# Editing a minibinder against a DUF6916 domain-containing protein

Target sequence (possibly one domain of the protein): MELLTLEHFAGSVNDTFAASLNEGEVPFVLVEARPLQDTRNAQRAPFSLLFRNGSAFLFPQQTYQMRHARLGEIGVFLVPVARERDGFLYQAVFN

Starting minibinder, 93 residues: DDEIRPVAFFSAKQEEGKVYKHRLESKSGRKVDAEAQRKGDKVIVRVNGKEVATVPVGTEVMVEVKFEKDRAIVDVRDAKDQKLLKETTVPFN

Predicted starting complex, target first:
């Protein structure tokens, strides 16, 4: 798969994406995938993903190398966007 | 009782004088605008245009908003350890 699209992720809502870090793996659960509005001649329709991690630790804004059983390894840039009672929500935007 | 609180992140690296802005929104569409601006060795944090905190340059700042019925509680925290640096409130009509 050369370009990832919203349809690649739509079937993976509630799946765990395992991010590789130096000290081990961190689970991010995909909780939302939705289209975004953009008319700037994008090569793909833009969309956003929302991931949940239940750690009180705030994972910094950066690209994470994630593994998913169906999608394989992908680089995902995450931005923290909300605190929940037991963790944080992180957004990824694909343009 | 939904305790989801939007957060905004201001990088420790900022250009002198540049204003960095984030809009924090509730699901119902209520909004709080947060800004950070470096002036010399300090970073000024503003909420809806009003200065609420000043932190040393190099501080990575997280702004967290809890939307309540008639106000928003806005916490300015050090993002590294989540220590509360300042709390303020924004009334709604």

The site on the target comprised strand residues P80, V81, A82, R83 and F88, and loop residues A56, F57, L58, P60, Q61, E84 and R85. The binder's first strand paired with the target's backbone at V81 and R83. All structures and outcomes here are model predictions, and none was tested experimentally.

## 1. R5E

R5E left predicted binding about the same. Binder R5, on the first strand, made a backbone-to-backbone hydrogen bond with target R83, and glutamate kept it. Since that bond needs no particular side chain, charge probably mattered little here. The starting design remained the current lead.

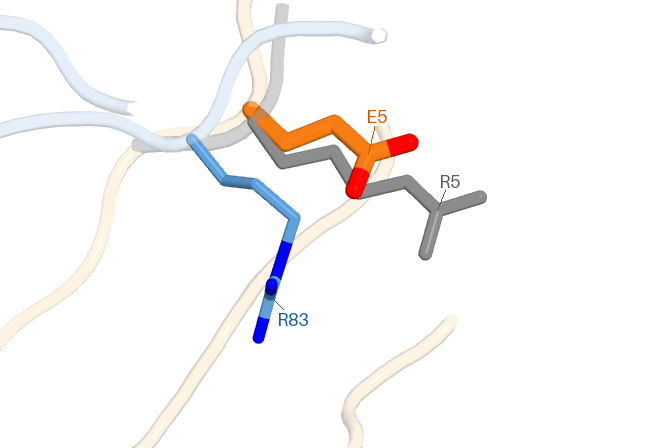
R5E beside target R83, with the old side chain gray, the new one orange and target residues blue. In every panel, a dashed line is a polar contact in that particular model; the discussion ignores those that don't recur across predictions.

## 2. M62Q

When M62Q went into the binder, predicted affinity fell. Binder M62, on strand 6, only grazed target L58, R83 and F88. The variant could not be placed reliably, so its contacts were unknown, but a polar amide may have suited the nonpolar L58 and F88 poorly. The edit was dropped.

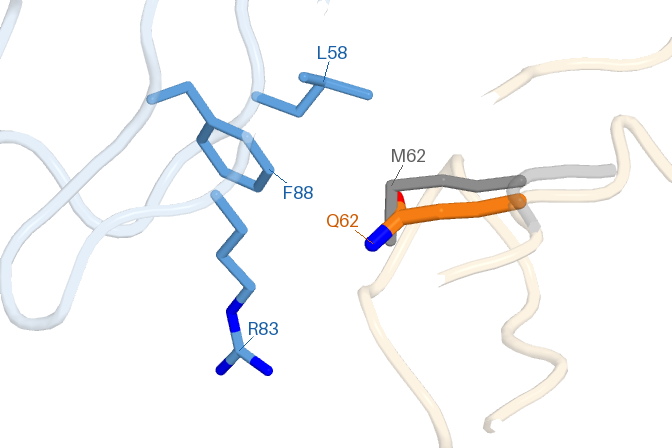
M62Q with target L58, R83 and F88.

## 3. E64F

Against the current lead, E64F lost heavily on predicted affinity. Binder E64, also on strand 6, lay against target R83 and formed a salt bridge with it. Phenylalanine cannot supply that negative charge, which was the likely cost, although the variant had no dependable pose to confirm it. E64 stayed.

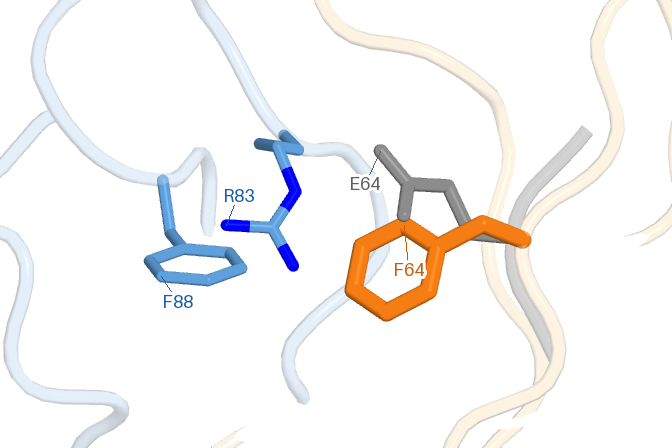
E64F laid onto the earlier design's pose, with target R83 and F88.

## 4. E3Y+E64V+A79W

With E3Y+E64V+A79W, the model expected binding to be severely compromised. Binder loop residues E3 and A79 had been marginal, E3 near target R83, E84 and R85, and A79 near target L58. The variant's placement was uncertain. Valine removed the salt-bridging acid at 64, but the two bulky aromatics could also have contributed. None was kept.

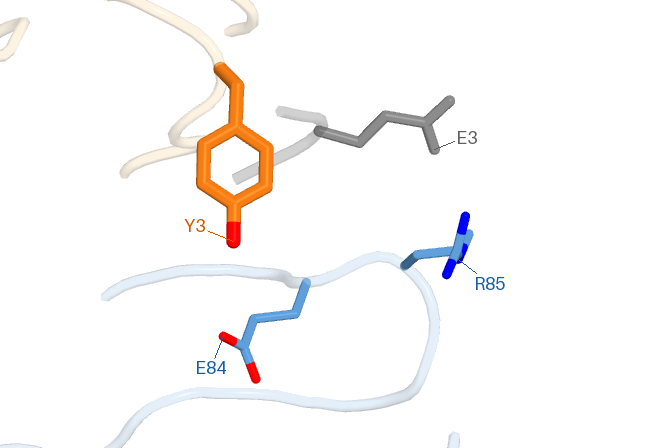
E3Y laid onto the earlier design's pose, with target E84 and R85.

## 5. E3G

E3G helped predicted binding. Binder position 3 only brushed target R83, E84 and R85 both before and after, so the contacts did not explain the gain. Removing an acid near target E84, or loosening the loop ahead of the first strand, might have helped. This variant became the current lead.

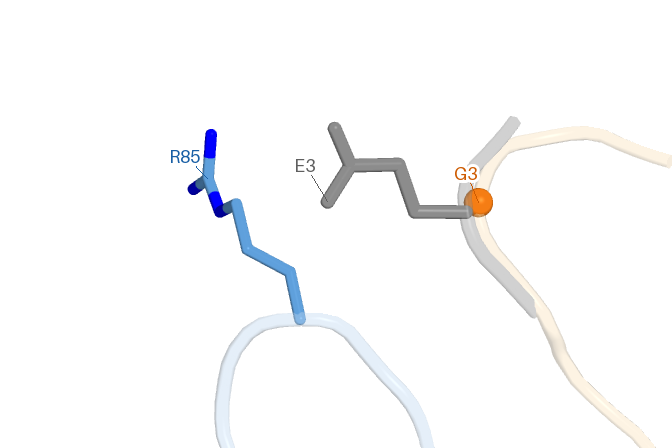
E3G with target R85.

## 6. Q82Y

Putting Q82Y into the binder sent predicted affinity sharply down. From a loop, binder Q82 hydrogen-bonded to the backbone of target A56 and to target R83, while resting against target F88. Tyrosine kept the A56 and F88 contacts and added a bond to the target's L58 backbone, but lost the bond to R83.

Binder E64 also stopped packing against R83, while binder V7 began to. The larger ring apparently disturbed the arrangement around that arginine, and Q82 stayed.

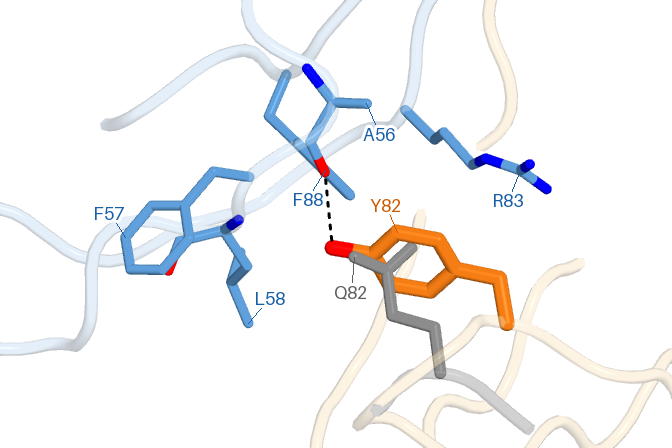
Q82Y with target A56, F57, L58, R83 and F88.

## 7. R5Y+V7A+Q82N

R5Y+V7A+Q82N trailed the current lead by a wide margin on predicted affinity. Binder R5 and V7 had made the strand-pairing bonds, and V7 had also covered target P80, V81 and A82. No trustworthy pose emerged for the variant. Alanine offers less nonpolar surface than valine, and asparagine may have been too short for the bonds of binder Q82, but the effects could not be separated. All three were discarded.

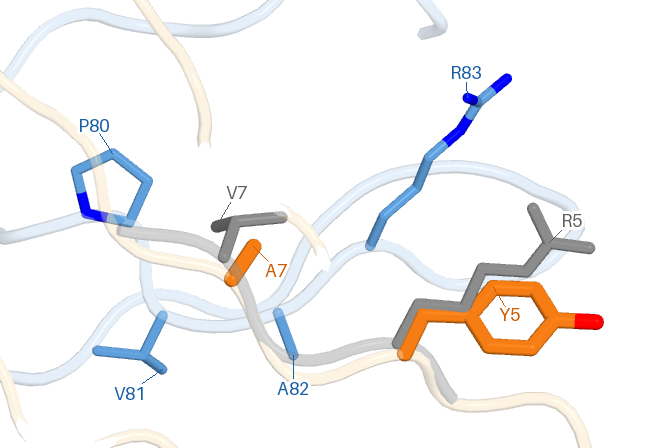
V7A and R5Y with target P80, V81, A82 and R83.

## 8. V7I

With V7I, binding was predicted to improve. Isoleucine kept the first strand's backbone bond to target V81 and its packing against target P80, V81 and A82, and it also reached target F88. Like valine, it is β-branched and suits a strand, and its extra carbon probably filled the nonpolar patch more fully. The current lead now carried E3G+V7I.

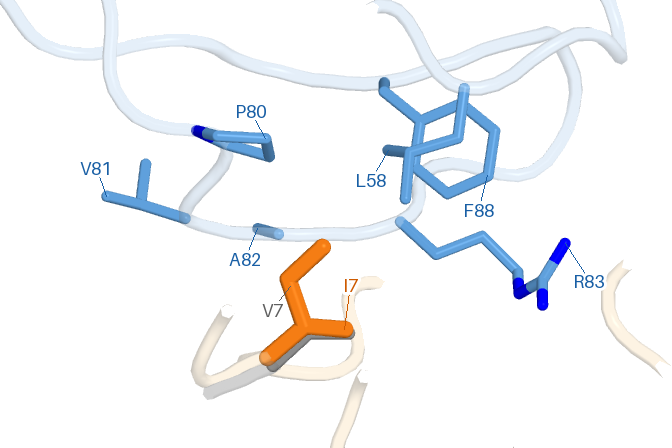
V7I with target L58, P80, V81, A82, R83 and F88.

## 9. R5M+R77A+A79S

R5M+R77A+A79S hurt predicted binding. Binder M5 kept the backbone bond to target R83 and added side-chain packing there. R77A, on strand 7, removed a positive charge close to that same arginine, and binder S79 stayed at the fringe of target L58.

Those changes looked harmless or useful, but binder F9 lost contact with target P60 and Q61, and binder M62 with target L58. This loss of packing may have outweighed them, though no single edit could be blamed. The current lead stood.

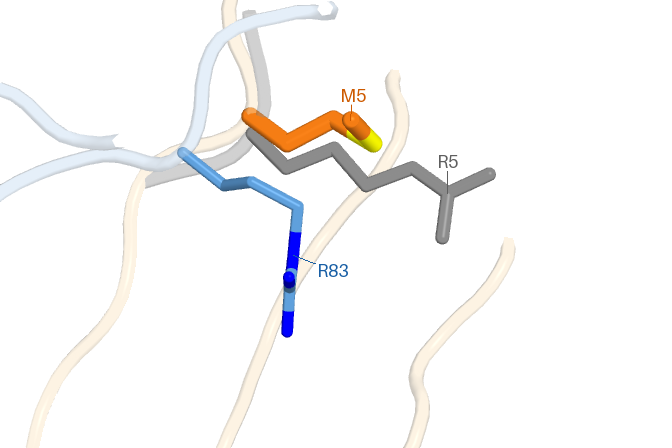
R5M with target R83.

## 10. R5Y+I7V+E60D

When R5Y+I7V+E60D went in, predicted affinity dropped. Binder Y5 kept the backbone bond to target R83. Valine at binder position 7 touched R83 but gave up target F88, and binder loop residue 60 lost its faint contact with target P60. Binder M62 picked up F88, while binder Q82 lost its bond to target A56.

Reversing the edit from round 8 plausibly contributed, though it was not isolated here. The set was rejected.

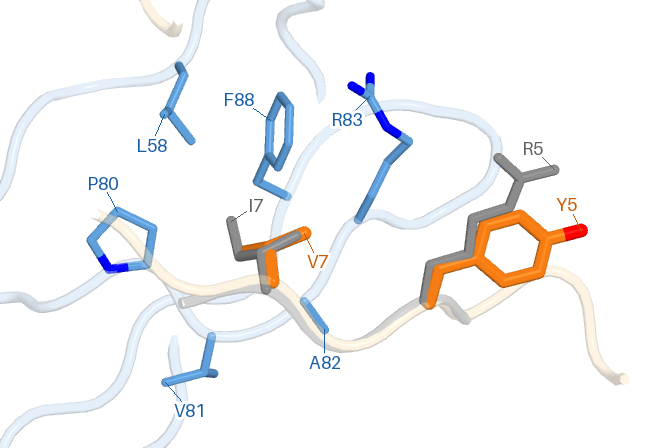
I7V and R5Y with target L58, P80, V81, A82, R83 and F88.

## 11. Q82K

Against the current lead, Q82K lost badly on predicted affinity. Lysine held the bond to the target's A56 backbone but neither the R83 bond nor the F88 packing. Its amine cannot accept a hydrogen bond from arginine, and the like charges may have repelled. Binder F9 also lost target P60 and Q61, and binder M62 lost target L58. Glutamine was retained.

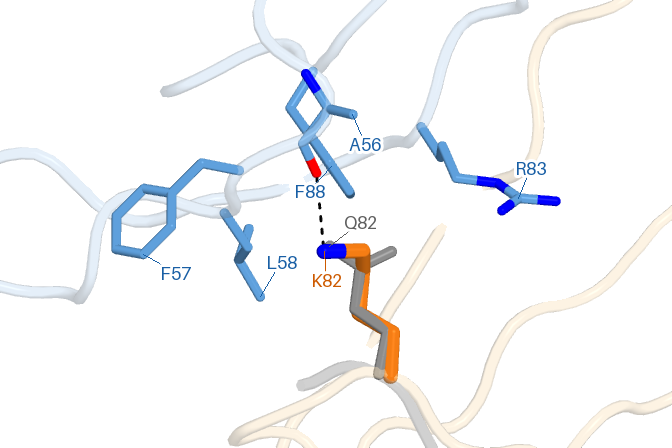
Q82K with target A56, F57, L58, R83 and F88.

## 12. F9Y+E64H+R77Q

With F9Y+E64H+R77Q, binding was expected to be much weaker. On the first strand, binder Y9 kept all of the phenylalanine's contacts, with target L58, P60, Q61 and P80. Binder Q77 replaced a like-charge pairing with a hydrogen bond to target R83, and binder M62 gained target F88.

Binder H64, however, lost both the salt bridge and the packing with R83. In light of round 3, that was the likeliest cause, though the edits were tested only together. None was carried forward.

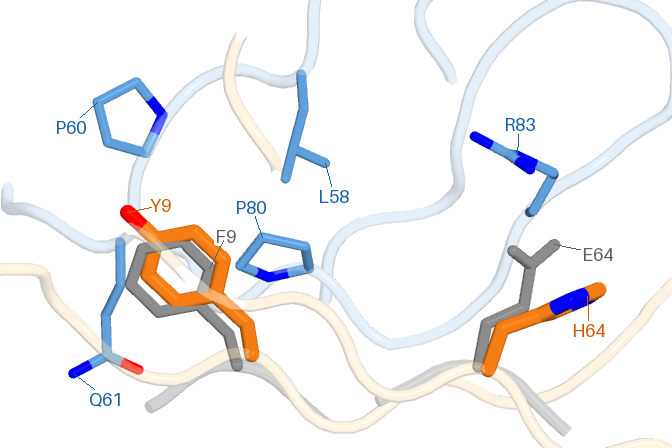
F9Y and E64H with target L58, P60, Q61, P80 and R83.

## 13. F9K

F9K weakened predicted binding. Where binder F9 had spanned target L58, P60, Q61 and P80, lysine reached only P80, and binder M62 lost L58 too. A flexible, charged chain was probably a poor substitute for a flat ring on this mostly nonpolar surface. F9 stayed.

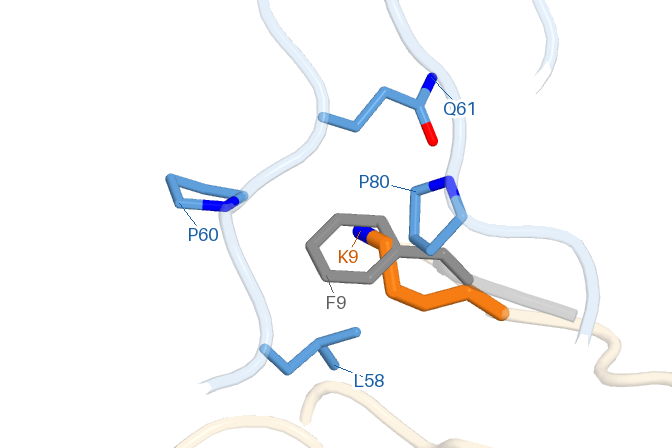
F9K with target L58, P60, Q61 and P80.

## 14. F9H

Once F9H was in the binder, predicted affinity fell steeply. Histidine retained only target L58, which binder M62 again lost. A smaller, more polar ring seemed unable to cover the patch, although the contacts did not explain why it fared worse than lysine. The current lead was unchanged.

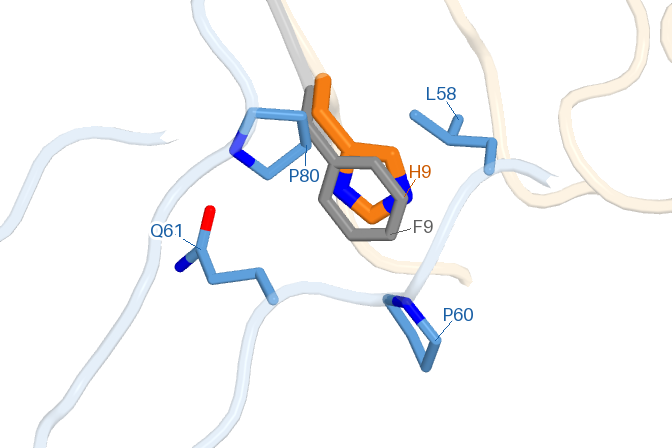
F9H with target L58, P60, Q61 and P80.

## 15. Q82S

Q82S finished far behind the current lead on predicted affinity. Serine kept a hydrogen bond to target R83 but lost target A56 and F88, and binder M62 came away from target L58. Serine was presumably too short to bridge the site as glutamine did, and the edit was dropped.

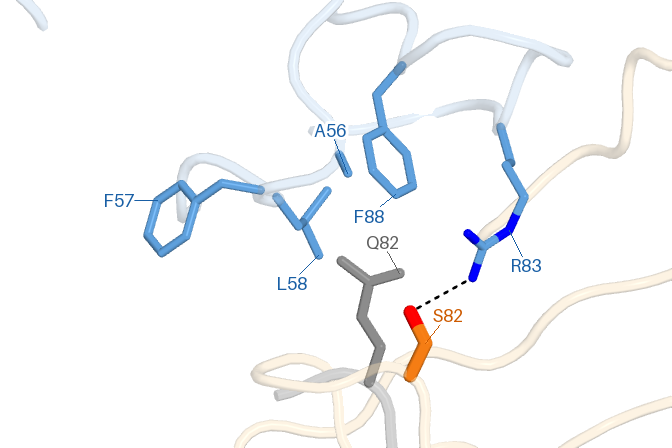
Q82S with target A56, F57, L58, R83 and F88.

## 16. R5N+Q14L+M62F

With R5N+Q14L+M62F, the model expected binding to improve. Binder N5 kept the backbone bond to target R83, binder loop position 14 had no lasting target contact before or after, and binder F62 sat against target L58 as methionine had. A rigid nonpolar ring could suit that leucine, but the contacts did not account for the gain or single out an edit. All three entered the current lead.

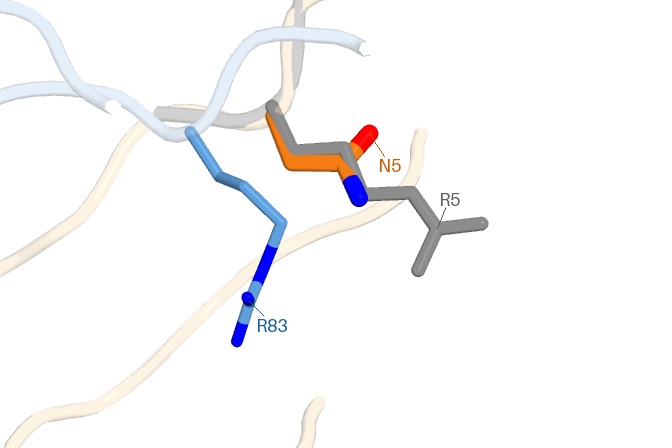
R5N with target R83.

## What this target wants from a binder

The best design carried E3G+R5N+V7I+Q14L+M62F. It was predicted to bind far better than the start, with a confidently modelled interface.

Final sequence: DDGINPIAFFSAKLEEGKVYKHRLESKSGRKVDAEAQRKGDKVIVRVNGKEVATVPVGTEVFVEVKFEKDRAIVDVRDAKDQKLLKETTVPFN

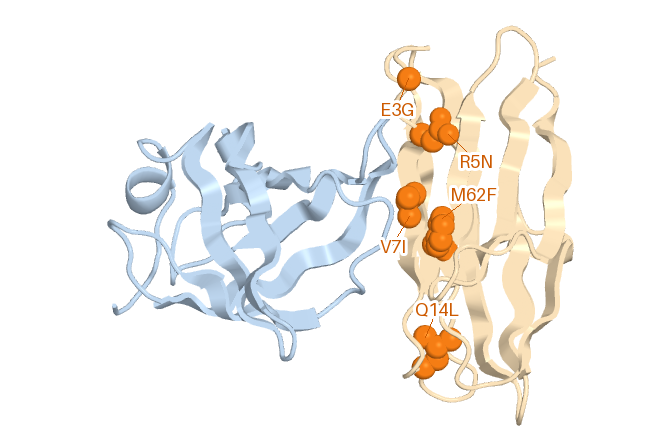
The final complex, with the target pale blue, the binder pale orange and side chains that differ from the start as orange spheres.

The predictions favored an edge strand that paired with target V81 and R83 through binder positions 7 and 5. Position 5 kept its backbone bond with varied side chains, whereas position 7 did best with isoleucine, which reached target F88. The patch of target L58, P60, Q61 and P80 favored phenylalanine at binder position 9, with a nonpolar residue at binder position 62 beside L58. Glycine was preferred to glutamate at peripheral binder position 3.

Around target R83, the predictions favored glutamate at binder position 64 for the salt bridge, and glutamine at binder position 82, the only residue tried there that was seen to join target A56, R83 and F88 at once. They argued against removing that acid, replacing that glutamine, or putting lysine or histidine at 9 or glutamine at 62. Binder R77 stayed despite its like charge near R83, and since its replacements came only with other edits, its best side chain remained unsettled.